User: The target is a YkgJ family cysteine cluster protein from a Deltaproteobacteria bacterium.

Target sequence: MKAFECKMCGECCWGRGISVSEKEIKRIADFLGIKEEDFKRQYCVLNRDRYELKTKESGYCVFLKKSEKGKICAIHPVKPDICKKWPFFKSIVSDRHEWRIAMDACPGINRNCSFEDFVKQAIDEYPELYS

Starting minibinder: QEEYYYDRRIKEILKRLIKKKIIKFSFALERGSSRAREIARDVVRVLKKSYRYFSRREYMELVDEFMDVERRVR

Modelled complex:
Amino acid sequence: MKAFECKMCGECCWGRGISVSEKEIKRIADFLGIKEEDFKRQYCVLNRDRYELKTKESGYCVFLKKSEKGKICAIHPVKPDICKKWPFFKSIVSDRHEWRIAMDACPGINRNCSFEDFVKQAIDEYPELYS
Amino acid sequence: QEEYYYDRRIKEILKRLIKKKIIKFSFALERGSSRAREIARDVVRVLKKSYRYFSRREYMELVDEFMDVERRVR
């Protein structure tokens, strides 16, 4: 039984702050078949020293799409690392209270698993970050 | 460090969560649901736990949104 498994609810795709590195911009632009400069202009805004993905008028990420089985990222195979790592952020994996708050926001976090089970999965998936 | 960008991401997700819970509270009041008080306590719980992610201004805006709904009870 996994402590986290995405339920395709789309709520972690809300809002700004989906930062993308230059490496990720290249990866996503290649996937879309467009130039990096066109990707930046069309899909990104600059925040401090990093690009972030734009949002739709609805407030959701420009790449979130409805599908038959739920909401899915149109660039799922090449989605940004920050999106891949959710909910296994350092602050969430290191603090039981943060984990409980994240659980309110993300139905993929299994309420029948312990925080220790959640941390174990984070370590298994991101051993360089959390071991 | 990357913590600013991760915290910024969490803030956006939590803001959405809080606003959805406030709407749920508003809806419960409109329907006369017996769960309205429970939902209100849940909004307060999440607001209290999440304050570190918001500026004072952003946080007070969320609190004001909640209080505007709560005033309808009176």

Every structure and outcome here is a prediction, with no measured affinities behind it.

In the first trial, would the binder hold the target more firmly with Arg8 to Tyr, Arg9 to Val and Ile10 to Ala?

Model: No, it is predicted to hold far less firmly, and no reliable pose emerges. In the parent's first helix, Arg8 pairs with target Glu52, Arg9 hydrogen-bonds to the backbone of the target's Cys12 loop, and Ile10 rests on target Phe89 and Ile92. Losing both charges and shrinking a hydrophobic side chain probably removes too much.

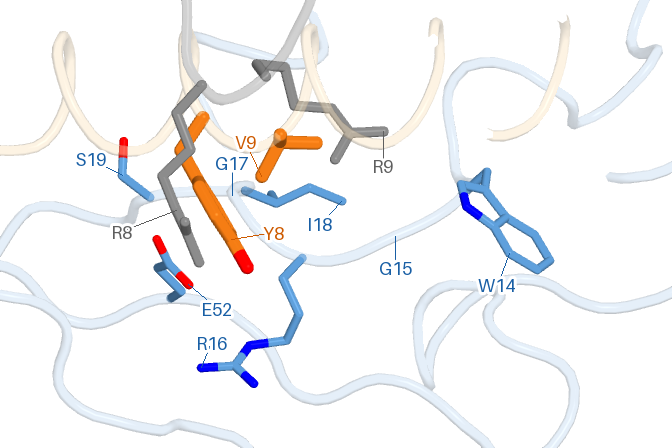
Arg9 to Val and Arg8 to Tyr, overlaid on the parent's pose near target Trp14, Arg16 and Glu52, with old side chains gray, new ones orange and target residues blue. Throughout, dashed lines are the polar contacts of just the one model drawn; the text follows the consensus of the predictions, so the two can differ.

User: True or false: Tyr6 to Phe, Arg8 to Glu and Ile13 to Leu make a weaker binder.

Model: True, much weaker in the prediction, with no dependable pose. Phe lacks the hydroxyl that bonds to target Lys85, Glu would face the like-charged target Glu52, and Leu reshapes the side chain touching target Cys12 and Trp86. Any could be responsible.

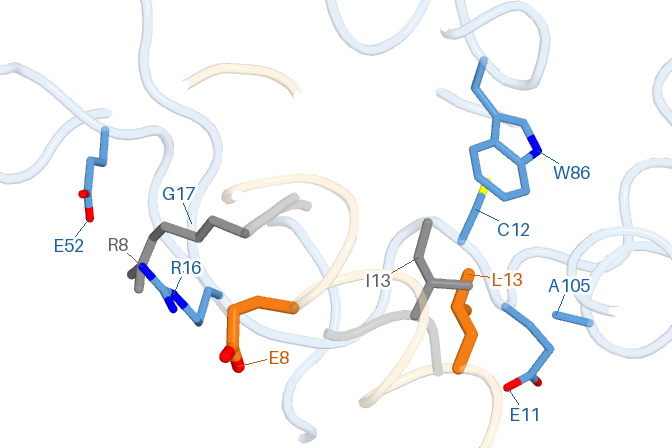
Ile13 to Leu and Arg8 to Glu, with target Cys12, Glu52 and Trp86.

User: Do Gln1 to Met, Tyr5 to Thr and Ile10 to Ala improve complementarity?

Model: No, modelled binding worsens sharply and the placement is uncertain. The terminal Gln1 has no lasting contact to lose. Thr may be too short to reach target Asp49 and Arg50 as Tyr5 does, and Ala offers target Phe89 little surface.

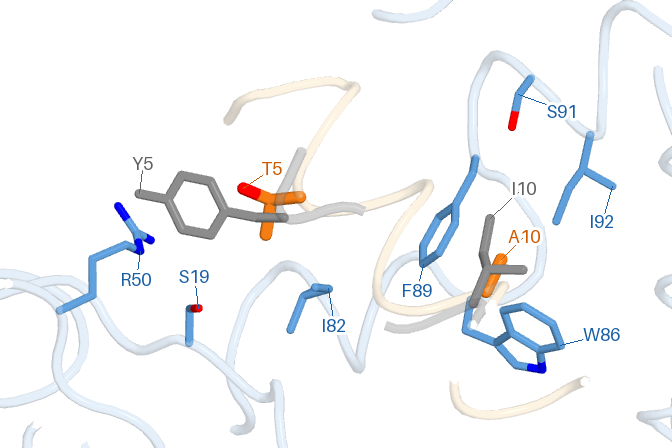
Tyr5 to Thr and Ile10 to Ala, with target Arg50, Phe89 and Ile92.

User: Can you tell me whether Tyr5 to Gln, Arg9 to Lys and Arg52 to Lys weaken binding?

Model: Yes, predicted binding is far weaker. Lys52, in the second helix, keeps the salt bridge to target Glu98, but Gln5 only grazes the target. Lys9 still bonds to target Cys12 while losing the backbone of Trp14, Gly15 and Arg16, suggesting that charge alone cannot replace arginine's broad hydrogen-bonding group.

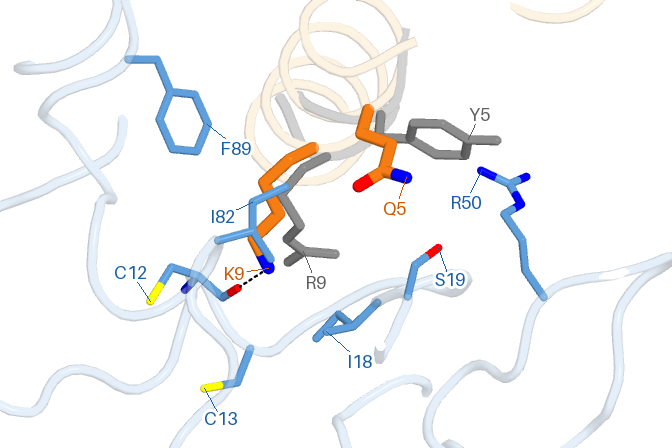
Arg9 to Lys and Tyr5 to Gln, with target Cys12, Arg50 and Phe89.

User: Comment on whether Tyr5 to Arg, Arg52 to Phe and Tyr53 to Trp favor binding.

Model: They strongly disfavor it in the prediction, leaving no trustworthy pose. The parent's Arg52 and Tyr53 both engage target Glu98, and Phe and Trp lack their charge and hydroxyl. The effect of replacing Tyr5, beside target Arg50, cannot be separated out.

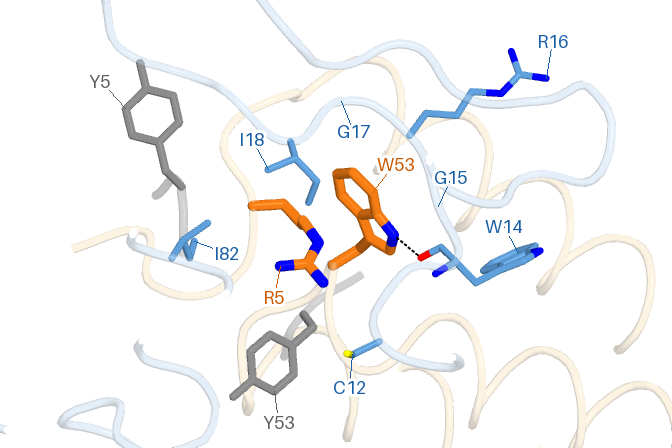
Tyr5 to Arg and Tyr53 to Trp, with target Cys12, Trp14, Arg16 and Ile82.

User: Are Glu2 to Arg and Glu3 to Leu predicted to strengthen or weaken binding?

Model: They are predicted to weaken it. Neither new residue, at the start of the first helix, keeps a stable contact. Reversing Glu2's charge removes its salt bridge to target Arg50, and binder Tyr5 loses target Asp49, which may loosen this end.

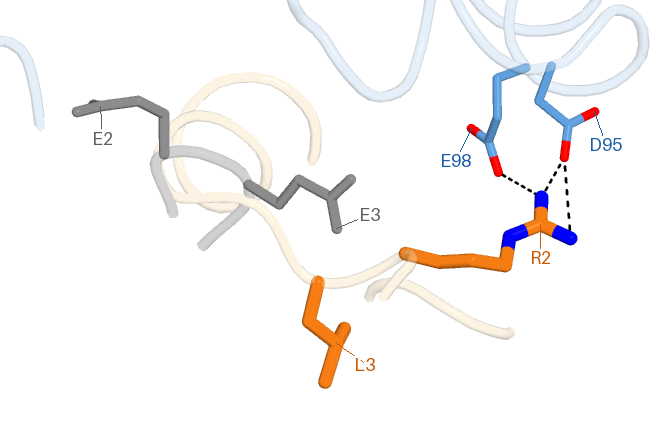
Glu2 to Arg and Glu3 to Leu, with the parent overlaid on the new pose and target Asp95 and Glu98 shown.

User: Would the binder grip more firmly with Tyr5 to Phe and Ile13 to Val?

Model: No, the expected grip is far weaker, and the pose is unresolved. Phe cannot make Tyr5's hydrogen bond to target Asp49, while the shorter Val may leave a gap against target Cys12 and Trp86.

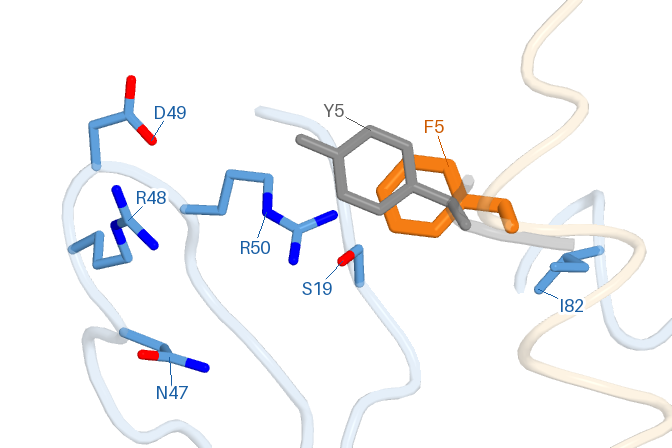
Tyr5 to Phe, with target Asp49 and Arg50.

User: True or false: Gln1 to Met, Tyr4 to Trp and Arg9 to Gln weaken binding.

Model: True, and the predicted loss is large. Met1 and Trp4 hold no lasting contact, whereas Tyr4 lay against target Arg48. Gln9 retains target Cys12, Ile82 and Phe89 but loses Ile18 and the other backbone bonds, plausibly because it is shorter.

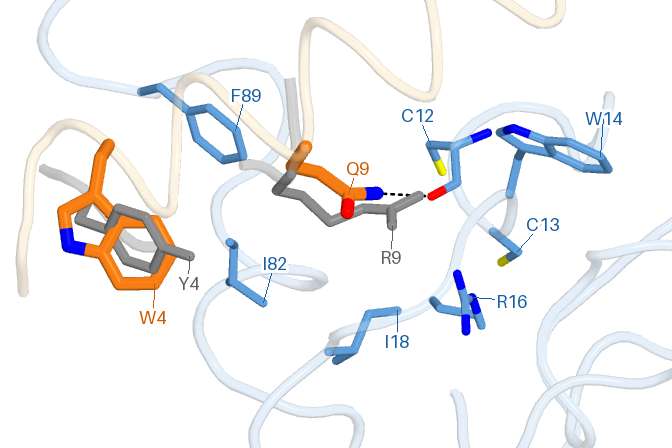
Arg9 to Gln and Tyr4 to Trp, with target Cys12, Ile18 and Phe89.

User: Do Tyr5 to Arg, Tyr6 to Glu and Lys49 to Val improve the fit?

Model: Yes, predicted binding improves, and this variant becomes the parent. Glu6 turns a hydrogen bond with target Lys85 into a salt bridge, stays against Phe89 and bonds to the backbone of Lys90. In the second helix, Val49 touches target His97 and Glu98 as well as Ile101, and binder Lys21 gains a salt bridge to target Asp104. Arg5 sits by the like-charged target Arg50, so it may be merely tolerated, though no mutation is isolated.

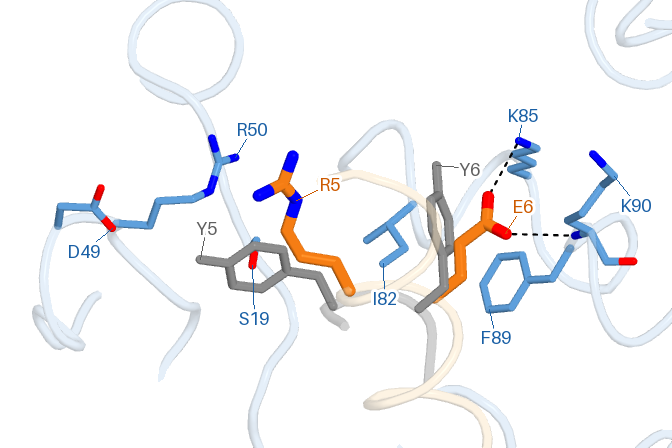
Tyr6 to Glu and Tyr5 to Arg, with target Arg50, Lys85, Phe89 and Lys90.

User: Tell me whether Glu3 to Lys, Glu6 to Asp and Arg8 to Glu make this parent a weaker binder.

Model: Yes, far weaker as modelled, with no credible pose. Lys3 would meet target Lys90 and Glu8 target Glu52, both likely repulsions. Asp6 also shortens the acid reaching toward target Lys85.

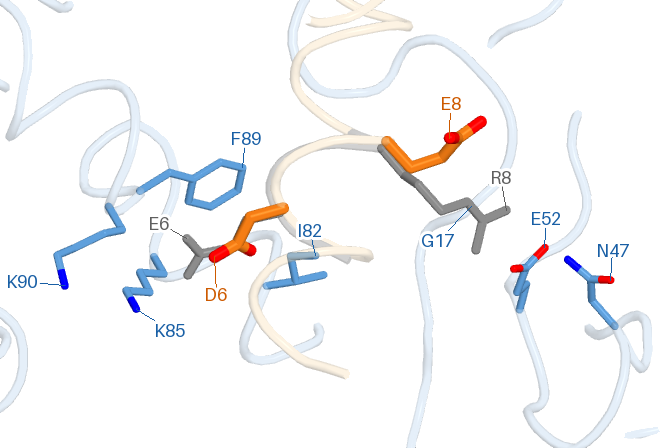
Glu6 to Asp and Arg8 to Glu, overlaid on the parent's pose near target Glu52, Lys85 and Lys90.

User: Do Glu6 to Met and Arg52 to Lys favor or disfavor binding?

Model: They heavily disfavor predicted binding, and no pose is convincing. Met cannot form a salt bridge with target Lys85. Lys52 keeps its charge but may not span target Ser91 and Glu98 as Arg52 does.

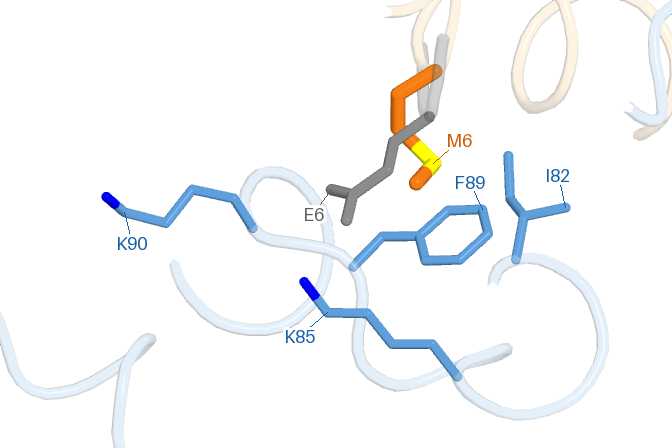
Glu6 to Met, overlaid on the parent's pose near target Lys85, Phe89 and Lys90.

User: Is the variant with Arg16 to Val and Tyr53 to Glu predicted to bind more or less strongly?

Model: Much less strongly, with no reliable placement predicted. Arg16, in the first helix, pairs with target Glu11, lies against Trp14 and bonds to Tyr60, a reach Val lacks. Glu53 would swap a hydrogen bond to target Glu98 for likely repulsion.

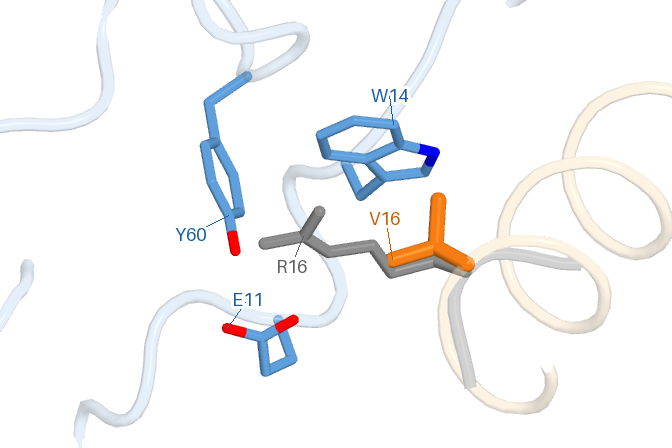
Arg16 to Val, overlaid on the parent's pose near target Glu11, Trp14 and Tyr60.

User: Would Arg8 to Glu and Arg52 to Asn give a firmer hold?

Model: No, the computed hold is far looser. The binder shifts, and neither new residue keeps a lasting contact. The salt bridges to target Glu52 and Glu98 vanish, suggesting that these arginines help position the two helices.

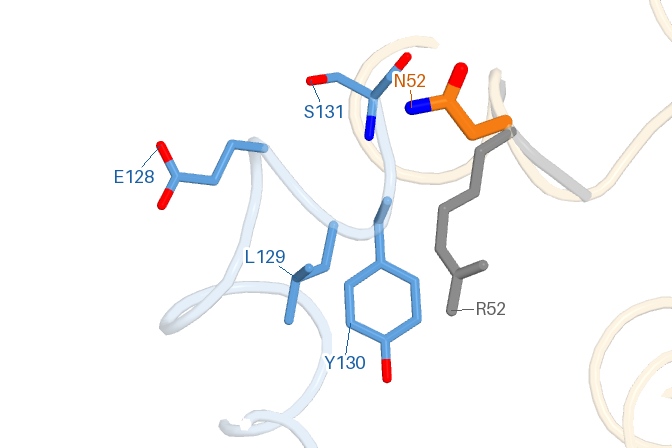
Arg52 to Asn, with the parent overlaid on the new pose near target Glu128, Leu129 and Tyr130.

User: True or false: Ile10 to Val and Leu14 to Met make a weaker binder.

Model: False, it is predicted to be stronger, and both mutations pass into the new parent. Val10 gives up target Ile92 but keeps Phe89. One helical turn along, Met14 settles against target Ile101, which the parent's Leu14 only brushes. Methionine's flexible reach may explain the gain, though neither mutation is tested alone.

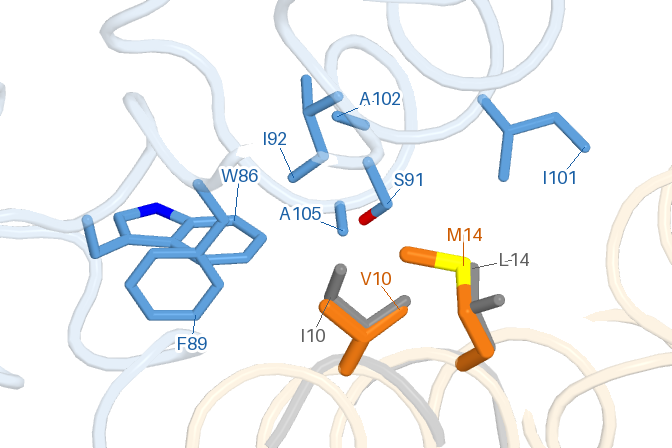
Ile10 to Val and Leu14 to Met, with target Phe89, Ile92 and Ile101.

User: Do Arg9 to Met, Glu12 to Asn and Val43 to Ile improve complementarity?

Model: No, predicted binding is about unchanged, so the parent stays. Met9 loses the backbone bonds but nestles among target Cys12, Ile18, Ile82, Cys83, Trp86 and Phe89, while Asn12 bonds to the backbone of target Arg16. These gains may offset the loss. Position 43, in the second helix, has no stable target contact either way.

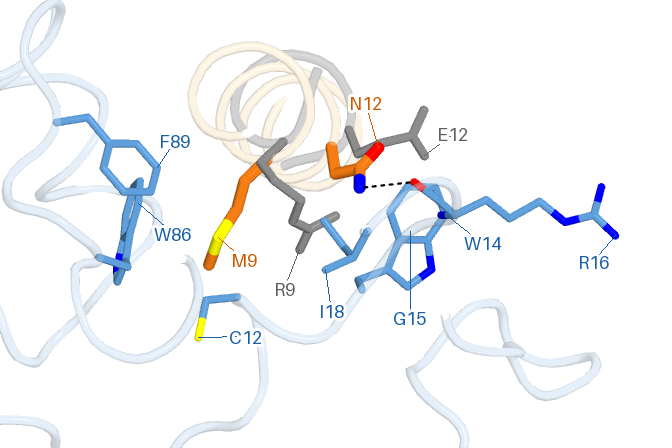
Arg9 to Met and Glu12 to Asn, with target Cys12, Arg16, Trp86 and Phe89.

User: Can you say whether Arg9 to Ile and Val46 to Leu weaken binding?

Model: Yes, greatly, according to the prediction. Ile9 touches target Ile82 and Phe89 with neither arginine's backbone bonds nor methionine's wider packing, so hydrophobicity alone seems insufficient. In the second helix, Leu46 meets the charged target Asp104 instead of Ile101, probably a poorer match.

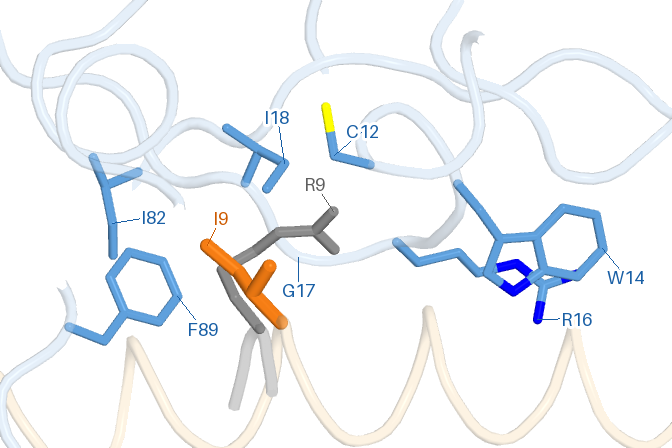
Arg9 to Ile, with target Cys12, Ile82 and Phe89.

User: Comment on how Glu6 to Asp and Arg45 to Lys affect binding.

Model: They strongly disfavor modelled binding, despite preserving charge. Asp6 keeps target Lys85 and Phe89 but misses the backbone of Lys90, and Lys45, in the second helix, loses the salt bridge to target Asp104. Reach appears to matter too.

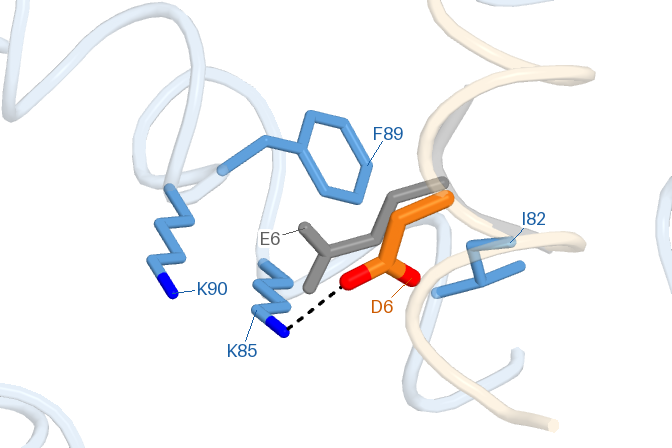
Glu6 to Asp, with target Lys85, Phe89 and Lys90.

User: Are Arg9 to Tyr, Met14 to Asn and Arg16 to Met predicted to strengthen or weaken binding?

Model: They are predicted to weaken it. Tyr9 bonds to the backbone of target Cys12 and packs among Ile18, Ile82, Trp86 and Phe89, perhaps partly replacing arginine. But the polar Asn14 hardly reaches target Ile101, and Met16 keeps Trp14 while losing Glu11 and Tyr60.

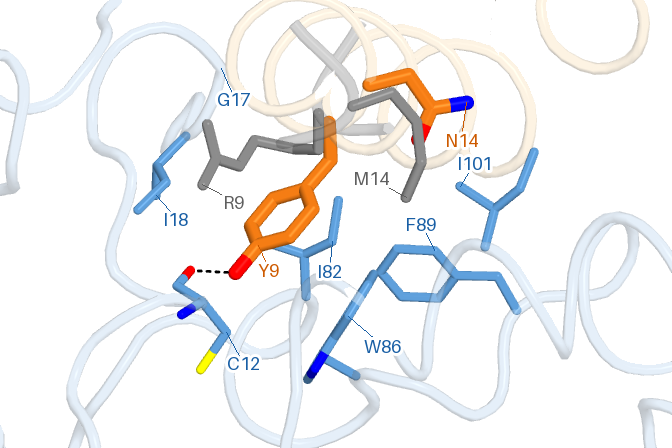
Arg9 to Tyr and Met14 to Asn, with target Cys12, Trp86, Phe89 and Ile101.

User: Would the binder hold more firmly with Glu6 to Phe and Arg16 to Val?

Model: No, far less firmly in the prediction, with no dependable pose. Neither hydrophobic replacement can supply the parent's salt bridges to target Lys85 and Glu11, a plausible cause.

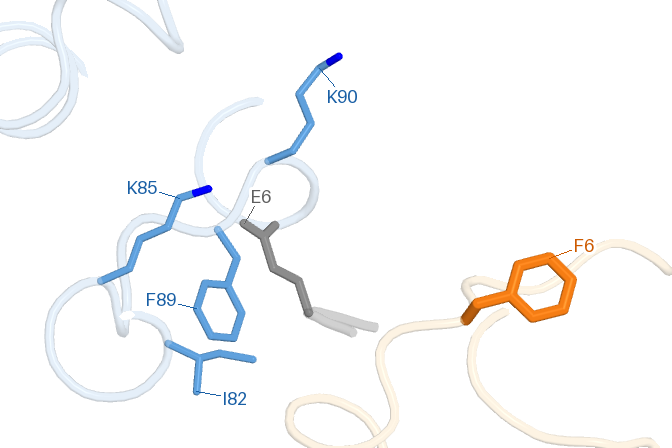
Glu6 to Phe, overlaid on the parent's pose near target Lys85, Phe89 and Lys90.

User: Which design comes out best, and what does this target want?

Model: The best carries Tyr5 to Arg, Tyr6 to Glu, Ile10 to Val, Leu14 to Met and Lys49 to Val. It is predicted to bind better than the start, with a confidently modelled interface.

Final sequence: QEEYREDRRVKEIMKRLIKKKIIKFSFALERGSSRAREIARDVVRVLKVSYRYFSRREYMELVDEFMDVERRVR

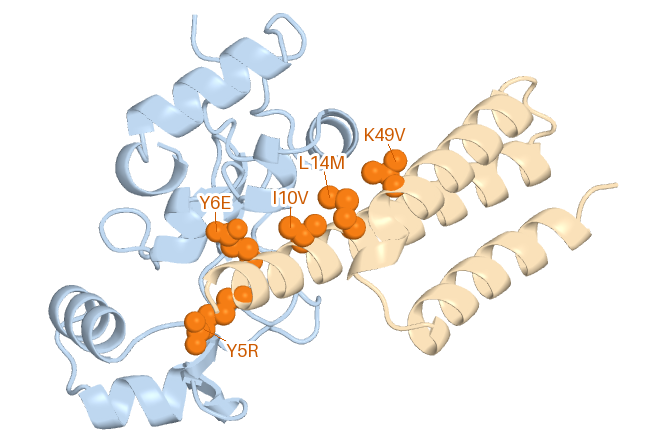
The final complex, with the target pale blue, the binder pale orange and side chains that differ from the start as orange spheres.

The predictions favor a first helix built around a long side chain at position 9. Arg bonds to the backbone of the target's Cys12 loop, while Met, alongside Asn12, does about as well, apparently through packing. Nearby, they favor hydrophobic residues: Val10 on target Phe89, Ile13 on Cys12 and Trp86, and Met14 on Ile101, which Val46 and Val49 also cover from the second helix.

Around this core, they favor long, complementary charges: binder Glu6 for target Lys85, and arginines at binder positions 8, 16, 45 and 52 for target Glu52, Glu11, Asp104 and Glu98 respectively. Binder Tyr53 adds a hydrogen bond to target Glu98.

They disfavor reversing or removing those charges, substituting Asp at 6 or Lys at 45, shrinking position 10 to Ala, and placing Val, Ile, Lys or Gln at 9. Because the mutations always come in groups, each single-position preference remains an inference.